# Reshaping an antibody's interface with chlorite dismutase

The target is a protein from Hyphomicrobiales bacteria listed as a chlorite dismutase, possibly a single domain of it. The site is a patch of strands and loops, bordered by helices, that mixes hydrophobic and polar side chains. The binder is an antibody Fv, numbered sequentially along each chain.

Target: MPSHDNDNVTPVIFRACTFKEPEGRAAEITAVFPAELGAYDANTMSCYAHLGQHGICDVGWYIRTRPATPEEYADLKRELEAAPFGYRFKVYDRMQPWMRTARLAQERSLRGRGA

Starting antibody: VH: EVQLLESGGGLVQPGGSLRLSCAASGFTIIGYDMAWVRQAPGKGLEWVSLLFGPRNITYYADSVKGRFTISRDNSKNTLFLQMNRLRVEDTAVYFCVRLSNSIYPYFELWGRGTLVTVSS VL: DIQMTQSPSTLSASVGDRVTMTCRASQTVSSYLAWYQQKPGKAPKLLIYQASNLQSGIPSRFSGSGSGTEFTLTISSLQPDDVATYYCQQYYKLYTFGLGTKVEIK

Predicted complex (target, then binder):
């Protein structure tokens, strides 16, 4: 349950993915925003790959990744904290129940507005 | 059906302004990342502006940065492009685009386009 | 910026021919490459995403291949309905389109 004064503090989980490419690249690091609805479905979350694009991931992908170590995510965290993004993060190691609750509330809000 | 419909194009003098609208039907715009892409007559395609996620993170091509503003009104299910200080080089068909729901989004659904002509 | 170079600029072939066109990136785009078809006066239509995945509703005569910096779109048997301009687009670091390959019937 986020507070109004901490609305500038963004929950983030950094994930490492090594399974999606056939060639020996270092783990691809993704910032996952677990309290943010990604698409029209609470099983999706907003994310950011270290290559400068926001995107959408799902819980099926998430459970196949591992937590990134602080050494692994340092550059991406720095990128997102700098202009133009300016995030202030609270870094979590794993998904918290309230994060899914937040996504469900956002999904309900979309369904109440949409076709 | 699922579709995007642009409007607001027309003839405008250099230095003028125009506001493009893109009405979405068959899906809810708030659940998707969106873009504007343009094509000058007889030329290729160029992305113009991007709107990502619930935080409304915006990106602009260098050629339009500071002059164009992307926005959306979720209650009207509509995306907008405010174009100020227009130049002849901005003459193009402007397409509204819905991005895919993926970690690396691509341009999945395109509107029909609206023509903007910037000429004295 | 990642530059995308398409070749040839124009391709002329007969109905039934196997048609191949290429797209080269100035630096790796991994597999994050899309192909679009555009007919005159119409919006582009997505054909292929992630280098080789056929978009739903696109005929199976279209296929894509490649990774890194070199990519190919193939039409196995050219049909009259395939007369169009074809654009590649990287989506690895923002977006860049190639200048297009115009396909004509001989």
């Amino acid at each position: 349950m986020p507070s109004h004064d901490n609305d500038n503090v963004t929950p983030v989980i950094f994930r490492a993915c090594t399974f999606k490419e056939p060639e020996g690249r270092a783990a691809e690091i993704t910032a996952v925003f677990p309290a943010e609805l990604g698409a029209y479905d609470a099983n999706t979350m907003s994310c950011y790959a270290h290559l400068g694009q926001h995107g959408i991931c799902d819980v099926g992908w998430y459970i196949r990744t591992r937590p990134a170590t602080p050494e692994e995510y340092a550059d991406l965290k720095r990128e997102l904290e700098a202009a133009p993004f300016g995030y202030r993060f609270k870094v979590y190691d794993r998904m918290q129940p309230w994060m899914r609750t937040a996504r469900l509330a956002q999904e309900r809000s979309l369904r109440g507005r949409g076709a | 059906e699922v579709q995007l419909l642009e409007s607001g194009g027309g003839l405008v003098q250099p230095g003028g302004s125009l506001r493009l609208s893109c009405a979405a039907s068959g899906f809810t715009i708030i659940g998707y990342d969106m873009a504007w892409v343009r094509q000058a007559p007889g030329k290729g395609l160029e992305w113009v502006s991007l709107l990502f996620g619930p935080r409304n993170i915006t990106y602009y091509a260098d050629s339009v940065k500071g002059r164009f503003t992307i926005s959306r009104d979720n209650s009207k299910n509509t995306l907008f492009l405010q174009m100020n200080r227009l130049r002849v080089e901005d003459t193009a068909v402007y397409f509204c685009v819905r991005l895919s729901n993926s970690i690396y989004p691509y341009f999945e659904l395109w509107g029909r386009g609206t023509l903007v002509t910037v000429s004295s | 910026d990642i530059q995308m170079t398409q070749s040839p600029s124009t391709l002329s072939a007969s109905v039934g021919d196997r048609v191949t066109m290429t797209c080269r990136a100035s630096q790796t785009v991994s597999s994050y490459l899309a192909w679009y078809q555009q007919k005159p006066g119409k919006a582009p239509k997505l054909l292929i995403y992630q280098a080789s995945n056929l978009q739903s509703g696109i005929p199976s005569r279209f296929s894509g291949s490649g990774s890194g910096t070199e990519f190919t779109l193939t039409i196995s048997s050219l049909q009259p309905d395939d007369v169009a301009t074809y654009y590649c687009q990287q989506y690895y670091k923002l977006y860049t389109f190639g200048l297009g390959t115009k396909v004509e019937i001989k």

Every structure and outcome here is computed, and none is an experimental measurement. Each variant is compared with the parent sequence, meaning the best design so far.

## Heavy-chain Arg55Phe/Tyr59Lys

Arg55 forms a salt bridge with target Glu36 and a hydrogen bond to Tyr87. Tyr59 bonds to the target's Gly52 backbone and touches Phe85. The thing to know about this pair is that it greatly weakens predicted binding. The variant has no reliable pose, perhaps because both polar anchors disappear together.

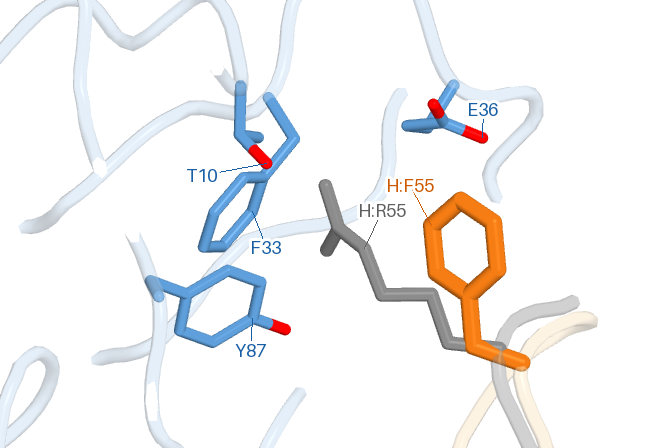
Heavy-chain Arg55Phe near target Phe33, Glu36 and Tyr87, with the old side chain gray, the new one orange and the target blue. Only one of the repeated predictions is pictured each time, with dashes for its possible hydrogen bonds; the text counts only contacts that most of the models share.

## Heavy-chain Gly53Gln/Pro54Phe

Gly53 has no steady contact, and Pro54 only grazes target Leu37 and Ser46. This change seems to help predicted binding, and the variant becomes the parent sequence. Gln53 hydrogen-bonds to the target's Gly38 backbone, while Phe54 lies against Phe33, Glu36, Ser46 and Tyr87. Together they probably fill an underused, partly aromatic surface.

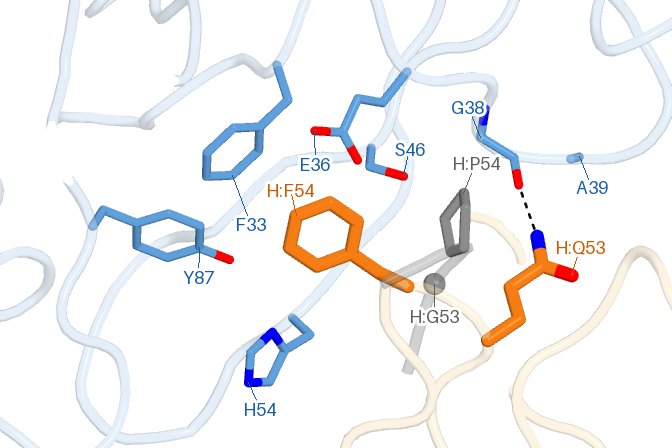
Heavy-chain Gly53Gln/Pro54Phe with target Phe33, Glu36, Gly38, Ser46 and Tyr87.

## Heavy-chain Asn101Gln

Asn101 rests against target Ile56. Given Asn101Gln, the variant is expected to bind better than the parent sequence, and it is carried forward. Gln101 touches Ala39 as well as Ile56, suggesting that its extra methylene gives useful reach.

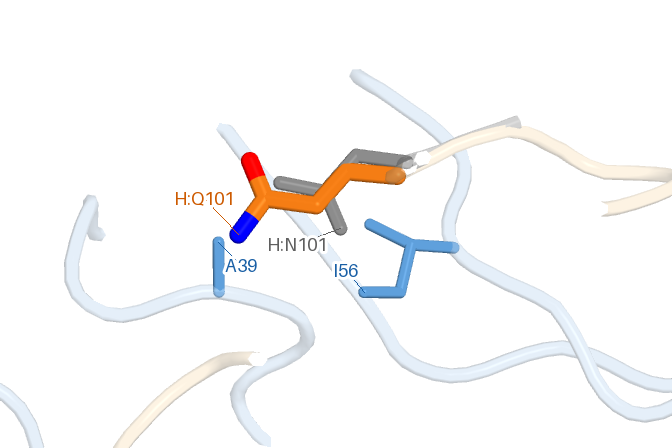
Heavy-chain Asn101Gln beside target Ala39 and Ile56.

## Heavy-chain Thr28Leu/Tyr59Phe

Thr28 touches target Tyr40, and Tyr59 now hydrogen-bonds to target His54. With these substitutions, the variant likely ranks below the parent sequence. Leu28 keeps the Tyr40 contact, but Phe59 lacks the hydroxyl needed to bond with His54, a plausible source of the loss.

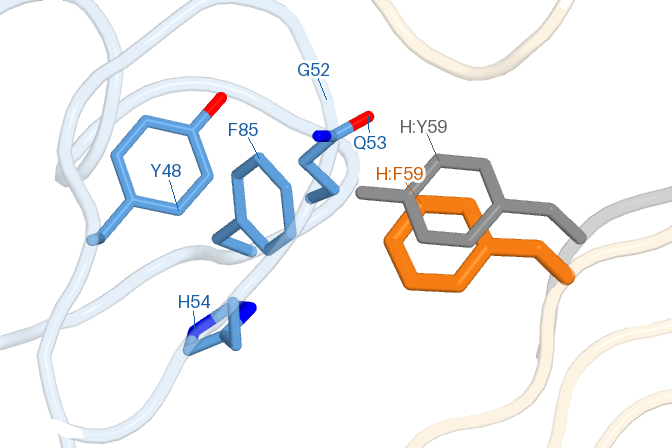
Heavy-chain Tyr59Phe near target Gly52, His54 and Phe85.

## Light-chain Tyr32Arg

Tyr32 leans on target Glu28 and hydrogen-bonds to it. The substitution leaves predicted binding about the same and is not adopted. Arg32 forms a salt bridge with Glu28, apparently an even trade for the tyrosine's packing and hydrogen bond.

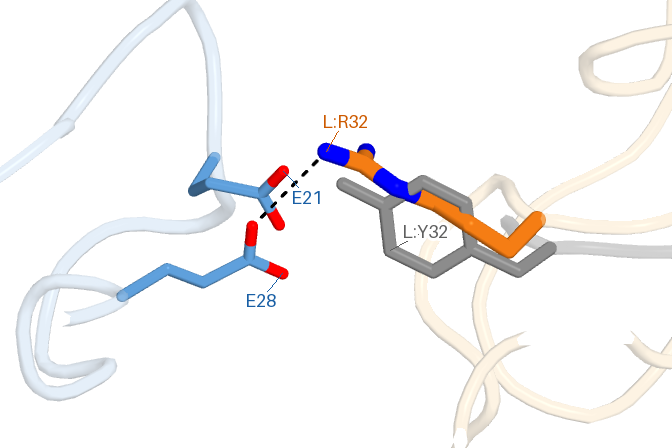
Light-chain Tyr32Arg near target Glu21 and Glu28.

## Heavy-chain Ile103Val/Pro105Ser

Ile103 nestles against target Cys47, Cys57 and Trp61, pairing its backbone with Ile56. Pro105 touches target His54 and Gly55. The change seems to improve modelled binding, and this becomes the parent sequence.

Val103 retains the isoleucine's contacts, and the Ser105 backbone bonds to target Gln53. Light-chain Leu94 also gains a backbone pairing with target Leu51. Replacing proline frees a backbone NH, which may help, though the two substitutions cannot be credited separately.

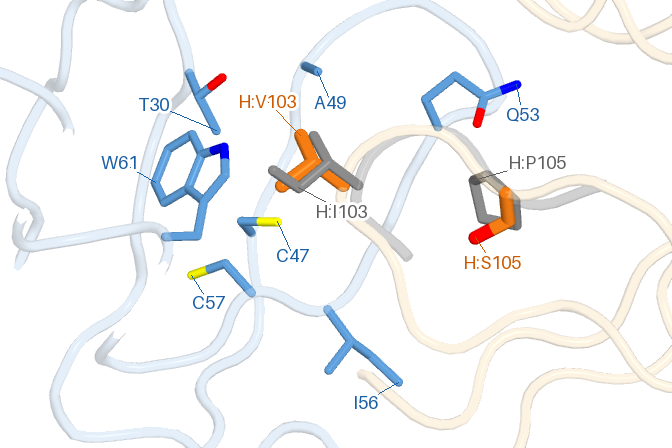
Heavy-chain Ile103Val/Pro105Ser with target Cys47, Gln53, Ile56, Cys57 and Trp61.

## Heavy-chain Asp33His/Tyr59Lys

Asp33 brushes target His54 and Ile56, while Tyr59 covers Leu51, Gly52 and His54. Given this pair, the variant is expected to fall far short of the parent sequence. His33 reaches Ile56, but Lys59 only skims Gly52. A flexible lysine probably cannot replace tyrosine's flat ring and its bond to His54.

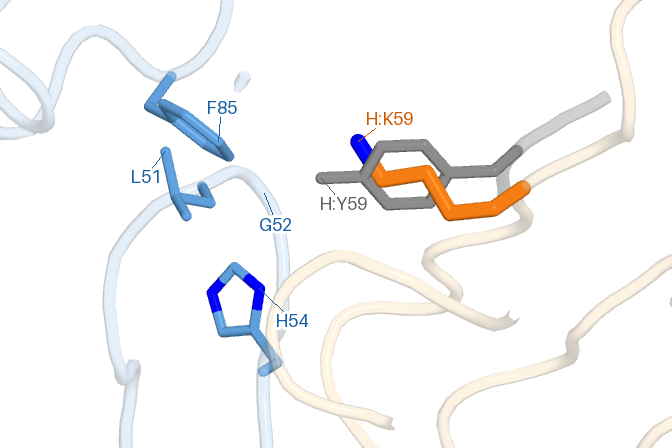
Heavy-chain Tyr59Lys near target Leu51, Gly52 and His54.

## Heavy-chain Ser102Tyr

Ser102 makes a backbone-to-backbone hydrogen bond with target Ile56. With Ser102Tyr, the variant likely ranks far below the parent sequence. Tyr102 touches Ile56 without that bond, and heavy-chain Thr28 and Ile30 lose target Tyr40. The ring may be too bulky where the backbones meet.

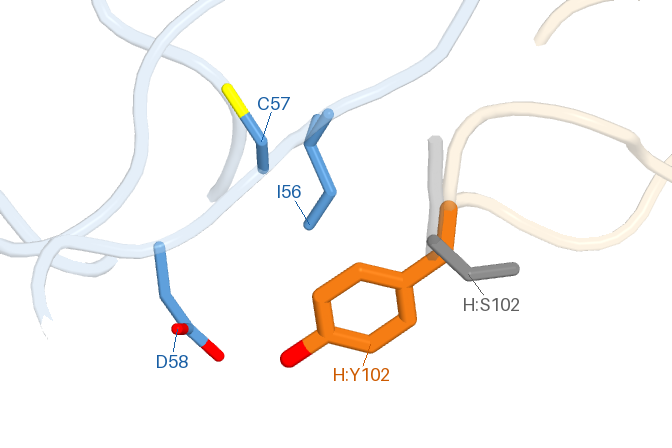
Heavy-chain Ser102Tyr beside target Ile56, Cys57 and Asp58.

## Heavy-chain Gly31Asn and light-chain Tyr95Phe

Gly31 lightly touches the target's Gly38–Tyr40 loop, and Tyr95 hydrogen-bonds to target Gln53. Together, the substitutions weaken the predicted interaction. Asn31 contacts Tyr40, but heavy-chain Thr28 and Ile30 no longer do, and Phe95 loses the Gln53 bond. Either effect could be responsible.

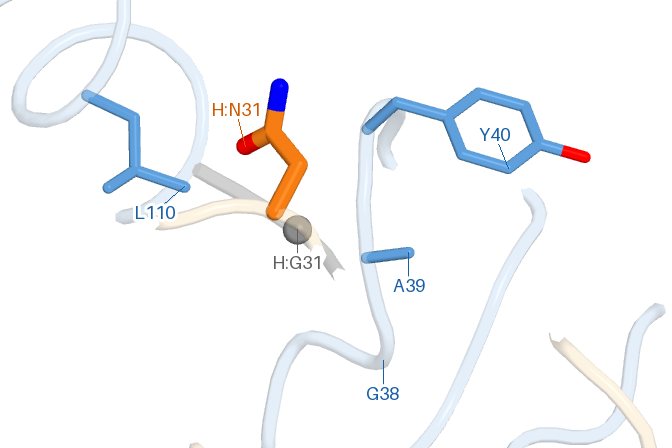
Heavy-chain Gly31Asn near target Gly38, Ala39 and Tyr40.

## Heavy-chain Gly31Ala and light-chain Tyr32Ser

Gly31 skirts that same target loop, and Tyr32 holds target Glu28. This change seems to hurt modelled binding badly. The pose shifts, Ser32 bonds to target Gln53 instead, and Ala31 meets Tyr40 while heavy-chain Ile30 loses it. Position 31 may have little spare room, and serine is probably too short for Glu28.

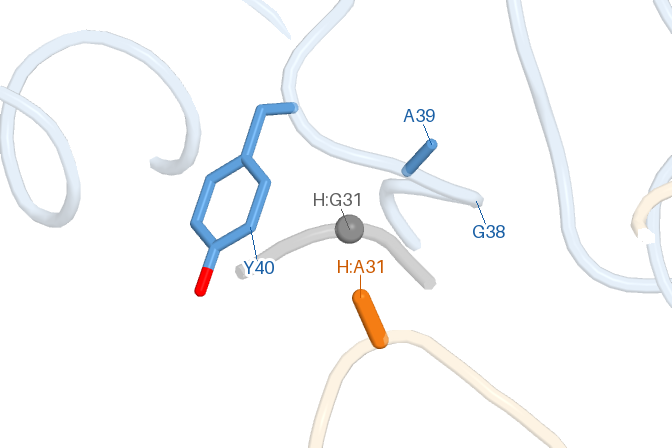
Heavy-chain Gly31Ala near target Gly38, Ala39 and Tyr40.

## Heavy-chain Ser102Met and light-chain Tyr95Gly

Ser102 pairs with the backbone of target Ile56, and Tyr95 bonds to target Gln53. Given these substitutions, the variant is expected to bind far less well than the parent sequence. Met102 keeps the pairing, but Gly95 has no steady contact and light-chain Leu94 loses its bond to target Leu51. Removing the tyrosine may loosen that loop, and methionine's bulk could also contribute.

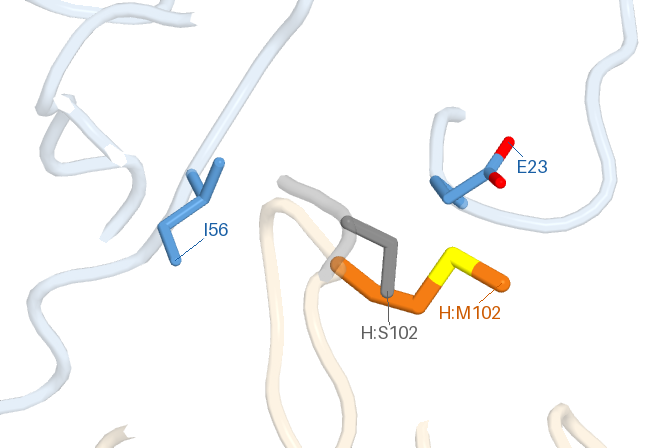
Heavy-chain Ser102Met with target Glu23 and Ile56.

## Heavy-chain Val103Tyr and light-chain Leu94Asn

Val103 sits against target Cys47, Cys57 and Trp61, and Leu94 against target Leu51 and Gly52. With this pair, the variant likely ranks far below the parent sequence. No trustworthy pose emerges. Tyrosine may overfill the valine's niche, while asparagine gives up a hydrophobic contact.

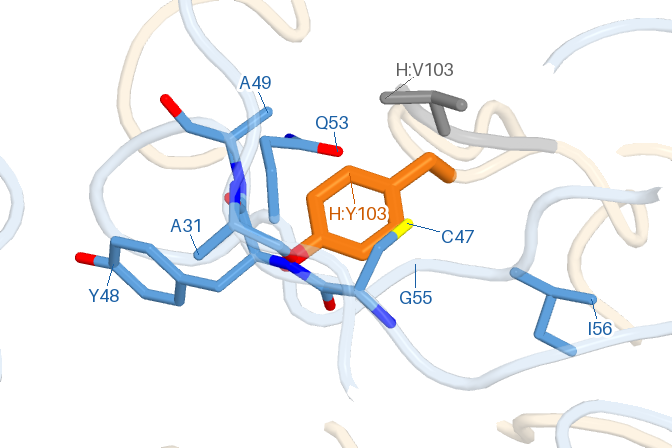
Heavy-chain Val103Tyr, laid onto the parent sequence's pose, near target Cys47, Ala49 and Ile56.

## Light-chain Tyr91Phe

Tyr91 bonds to target Gln53 through its backbone. Removing its hydroxyl sharply weakens predicted binding. Phe91 keeps that bond, so its own contacts do not explain the result. Contacts change elsewhere, including the loss of light-chain Ser30's bond to target Glu28, which hints at an indirect role.

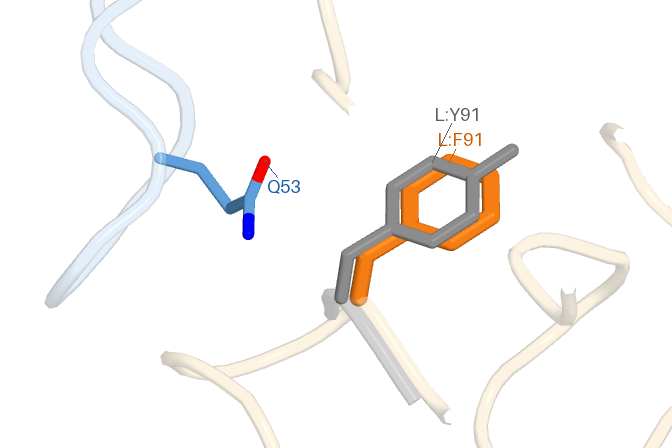
Light-chain Tyr91Phe beside target Gln53.

## Heavy-chain Ile30Trp/Phe54Ile

Ile30 touches target Tyr40 and Leu110, while Phe54 spans Phe33, Glu36 and Ser46. The change seems to hurt predicted binding. Trp30 keeps both partners, but Ile54 retains only Ser46, suggesting that a branched side chain covers this surface less well than a ring.

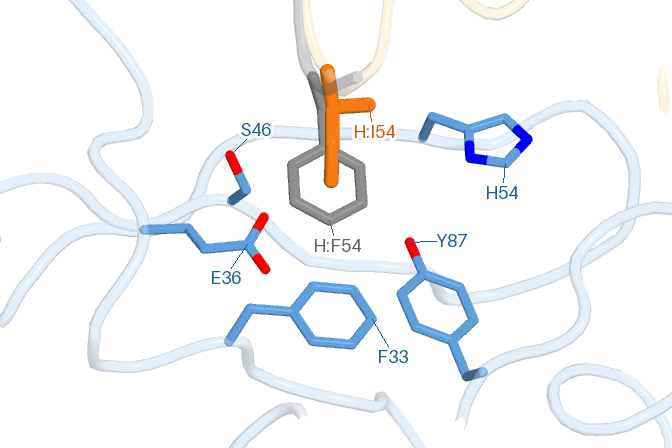
Heavy-chain Phe54Ile near target Phe33, Glu36 and Ser46.

## Heavy-chain Phe54Pro/Val103Ile

Phe54 covers the target's Phe33 patch, and Val103 pairs with target Ile56. With both starting residues restored, the variant is expected to fall well short of the parent sequence. Pro54 makes only glancing contact, and Ile103 keeps its packing but loses the backbone bond. Since Ile103 made that bond in earlier designs, the missing ring may be the larger problem.

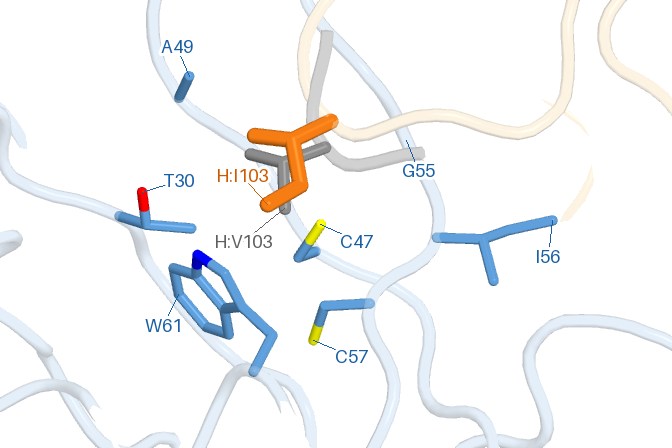
Heavy-chain Val103Ile with target Cys47, Ile56, Cys57 and Trp61.

## Heavy-chain Phe52Ile

Phe52 lies against target Gly52 and His54. With Phe52Ile, the variant likely ranks far below the parent sequence. Ile52 keeps His54 but loses Gly52. A flat ring probably suits the exposed backbone and histidine better, although the contact change is small for such a drop.

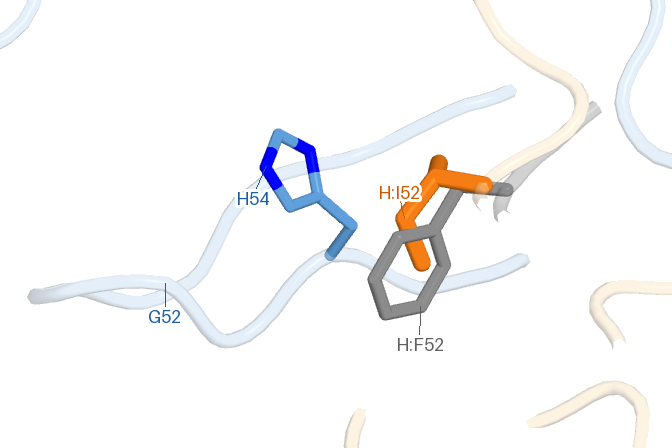
Heavy-chain Phe52Ile beside target Gly52 and His54.

## Heavy-chain Phe54Ile/Ser105Ile

Phe54 contacts target Phe33, Glu36 and Ser46, and the Ser105 backbone bonds to target Gln53. This pair weakens the predicted interaction. Ile105 keeps the bond and adds a contact with Gly55, but Ile54 touches only Leu37, and heavy-chain Gln53 loses target Gly38. Again, the lost ring is a likely cause.

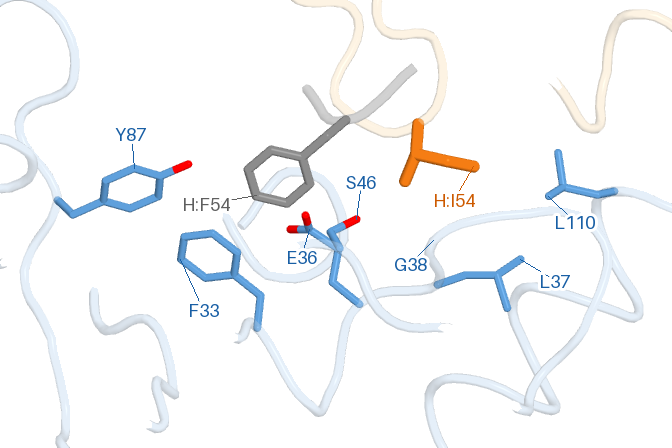
Heavy-chain Phe54Ile near target Phe33, Glu36, Leu37 and Ser46.

## What this target wants

The best design carries heavy-chain Gly53Gln/Pro54Phe/Asn101Gln/Ile103Val/Pro105Ser and the original light chain. It is predicted to bind far better than the start, with a confidently modelled interface.

Final antibody: VH: EVQLLESGGGLVQPGGSLRLSCAASGFTIIGYDMAWVRQAPGKGLEWVSLLFQFRNITYYADSVKGRFTISRDNSKNTLFLQMNRLRVEDTAVYFCVRLSQSVYSYFELWGRGTLVTVSS VL: DIQMTQSPSTLSASVGDRVTMTCRASQTVSSYLAWYQQKPGKAPKLLIYQASNLQSGIPSRFSGSGSGTEFTLTISSLQPDDVATYYCQQYYKLYTFGLGTKVEIK

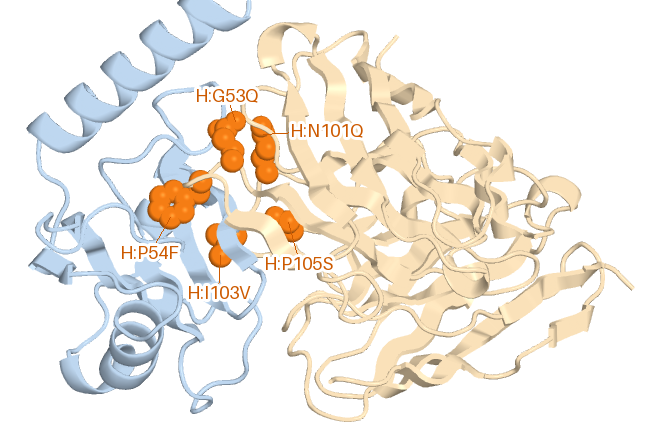
The final complex, with the target pale blue, the antibody pale orange and the substituted side chains as orange spheres.

In heavy-chain CDR3, the predictions favor backbone pairing with target Ile56, using a small serine at 102 and a compact hydrophobic valine at 103 beside Cys47, Cys57 and Trp61. They also prefer glutamine at 101 and, in combination with the valine, serine at 105.

In heavy-chain CDR2, they favor aromatic rings: Phe52 and Tyr59 around target Gly52 and His54, and Phe54 against target Phe33. Alongside these, heavy-chain Gln53 bonds to target Gly38 and Arg55 pairs with target Glu36. On the light chain, they favor keeping Tyr91, Leu94 and Tyr95 near the target's Leu51–Gln53 stretch, with either tyrosine or arginine at 32 for target Glu28.

The modelled results argue against adding bulk at heavy-chain 31, 102 or 103, replacing the CDR2 rings, or removing the hydroxyls of heavy-chain Tyr59 and light-chain Tyr91 and Tyr95. Much of this comes from paired substitutions, so the clearest predicted warnings are those tested alone: heavy-chain Ser102Tyr and Phe52Ile, and light-chain Tyr91Phe.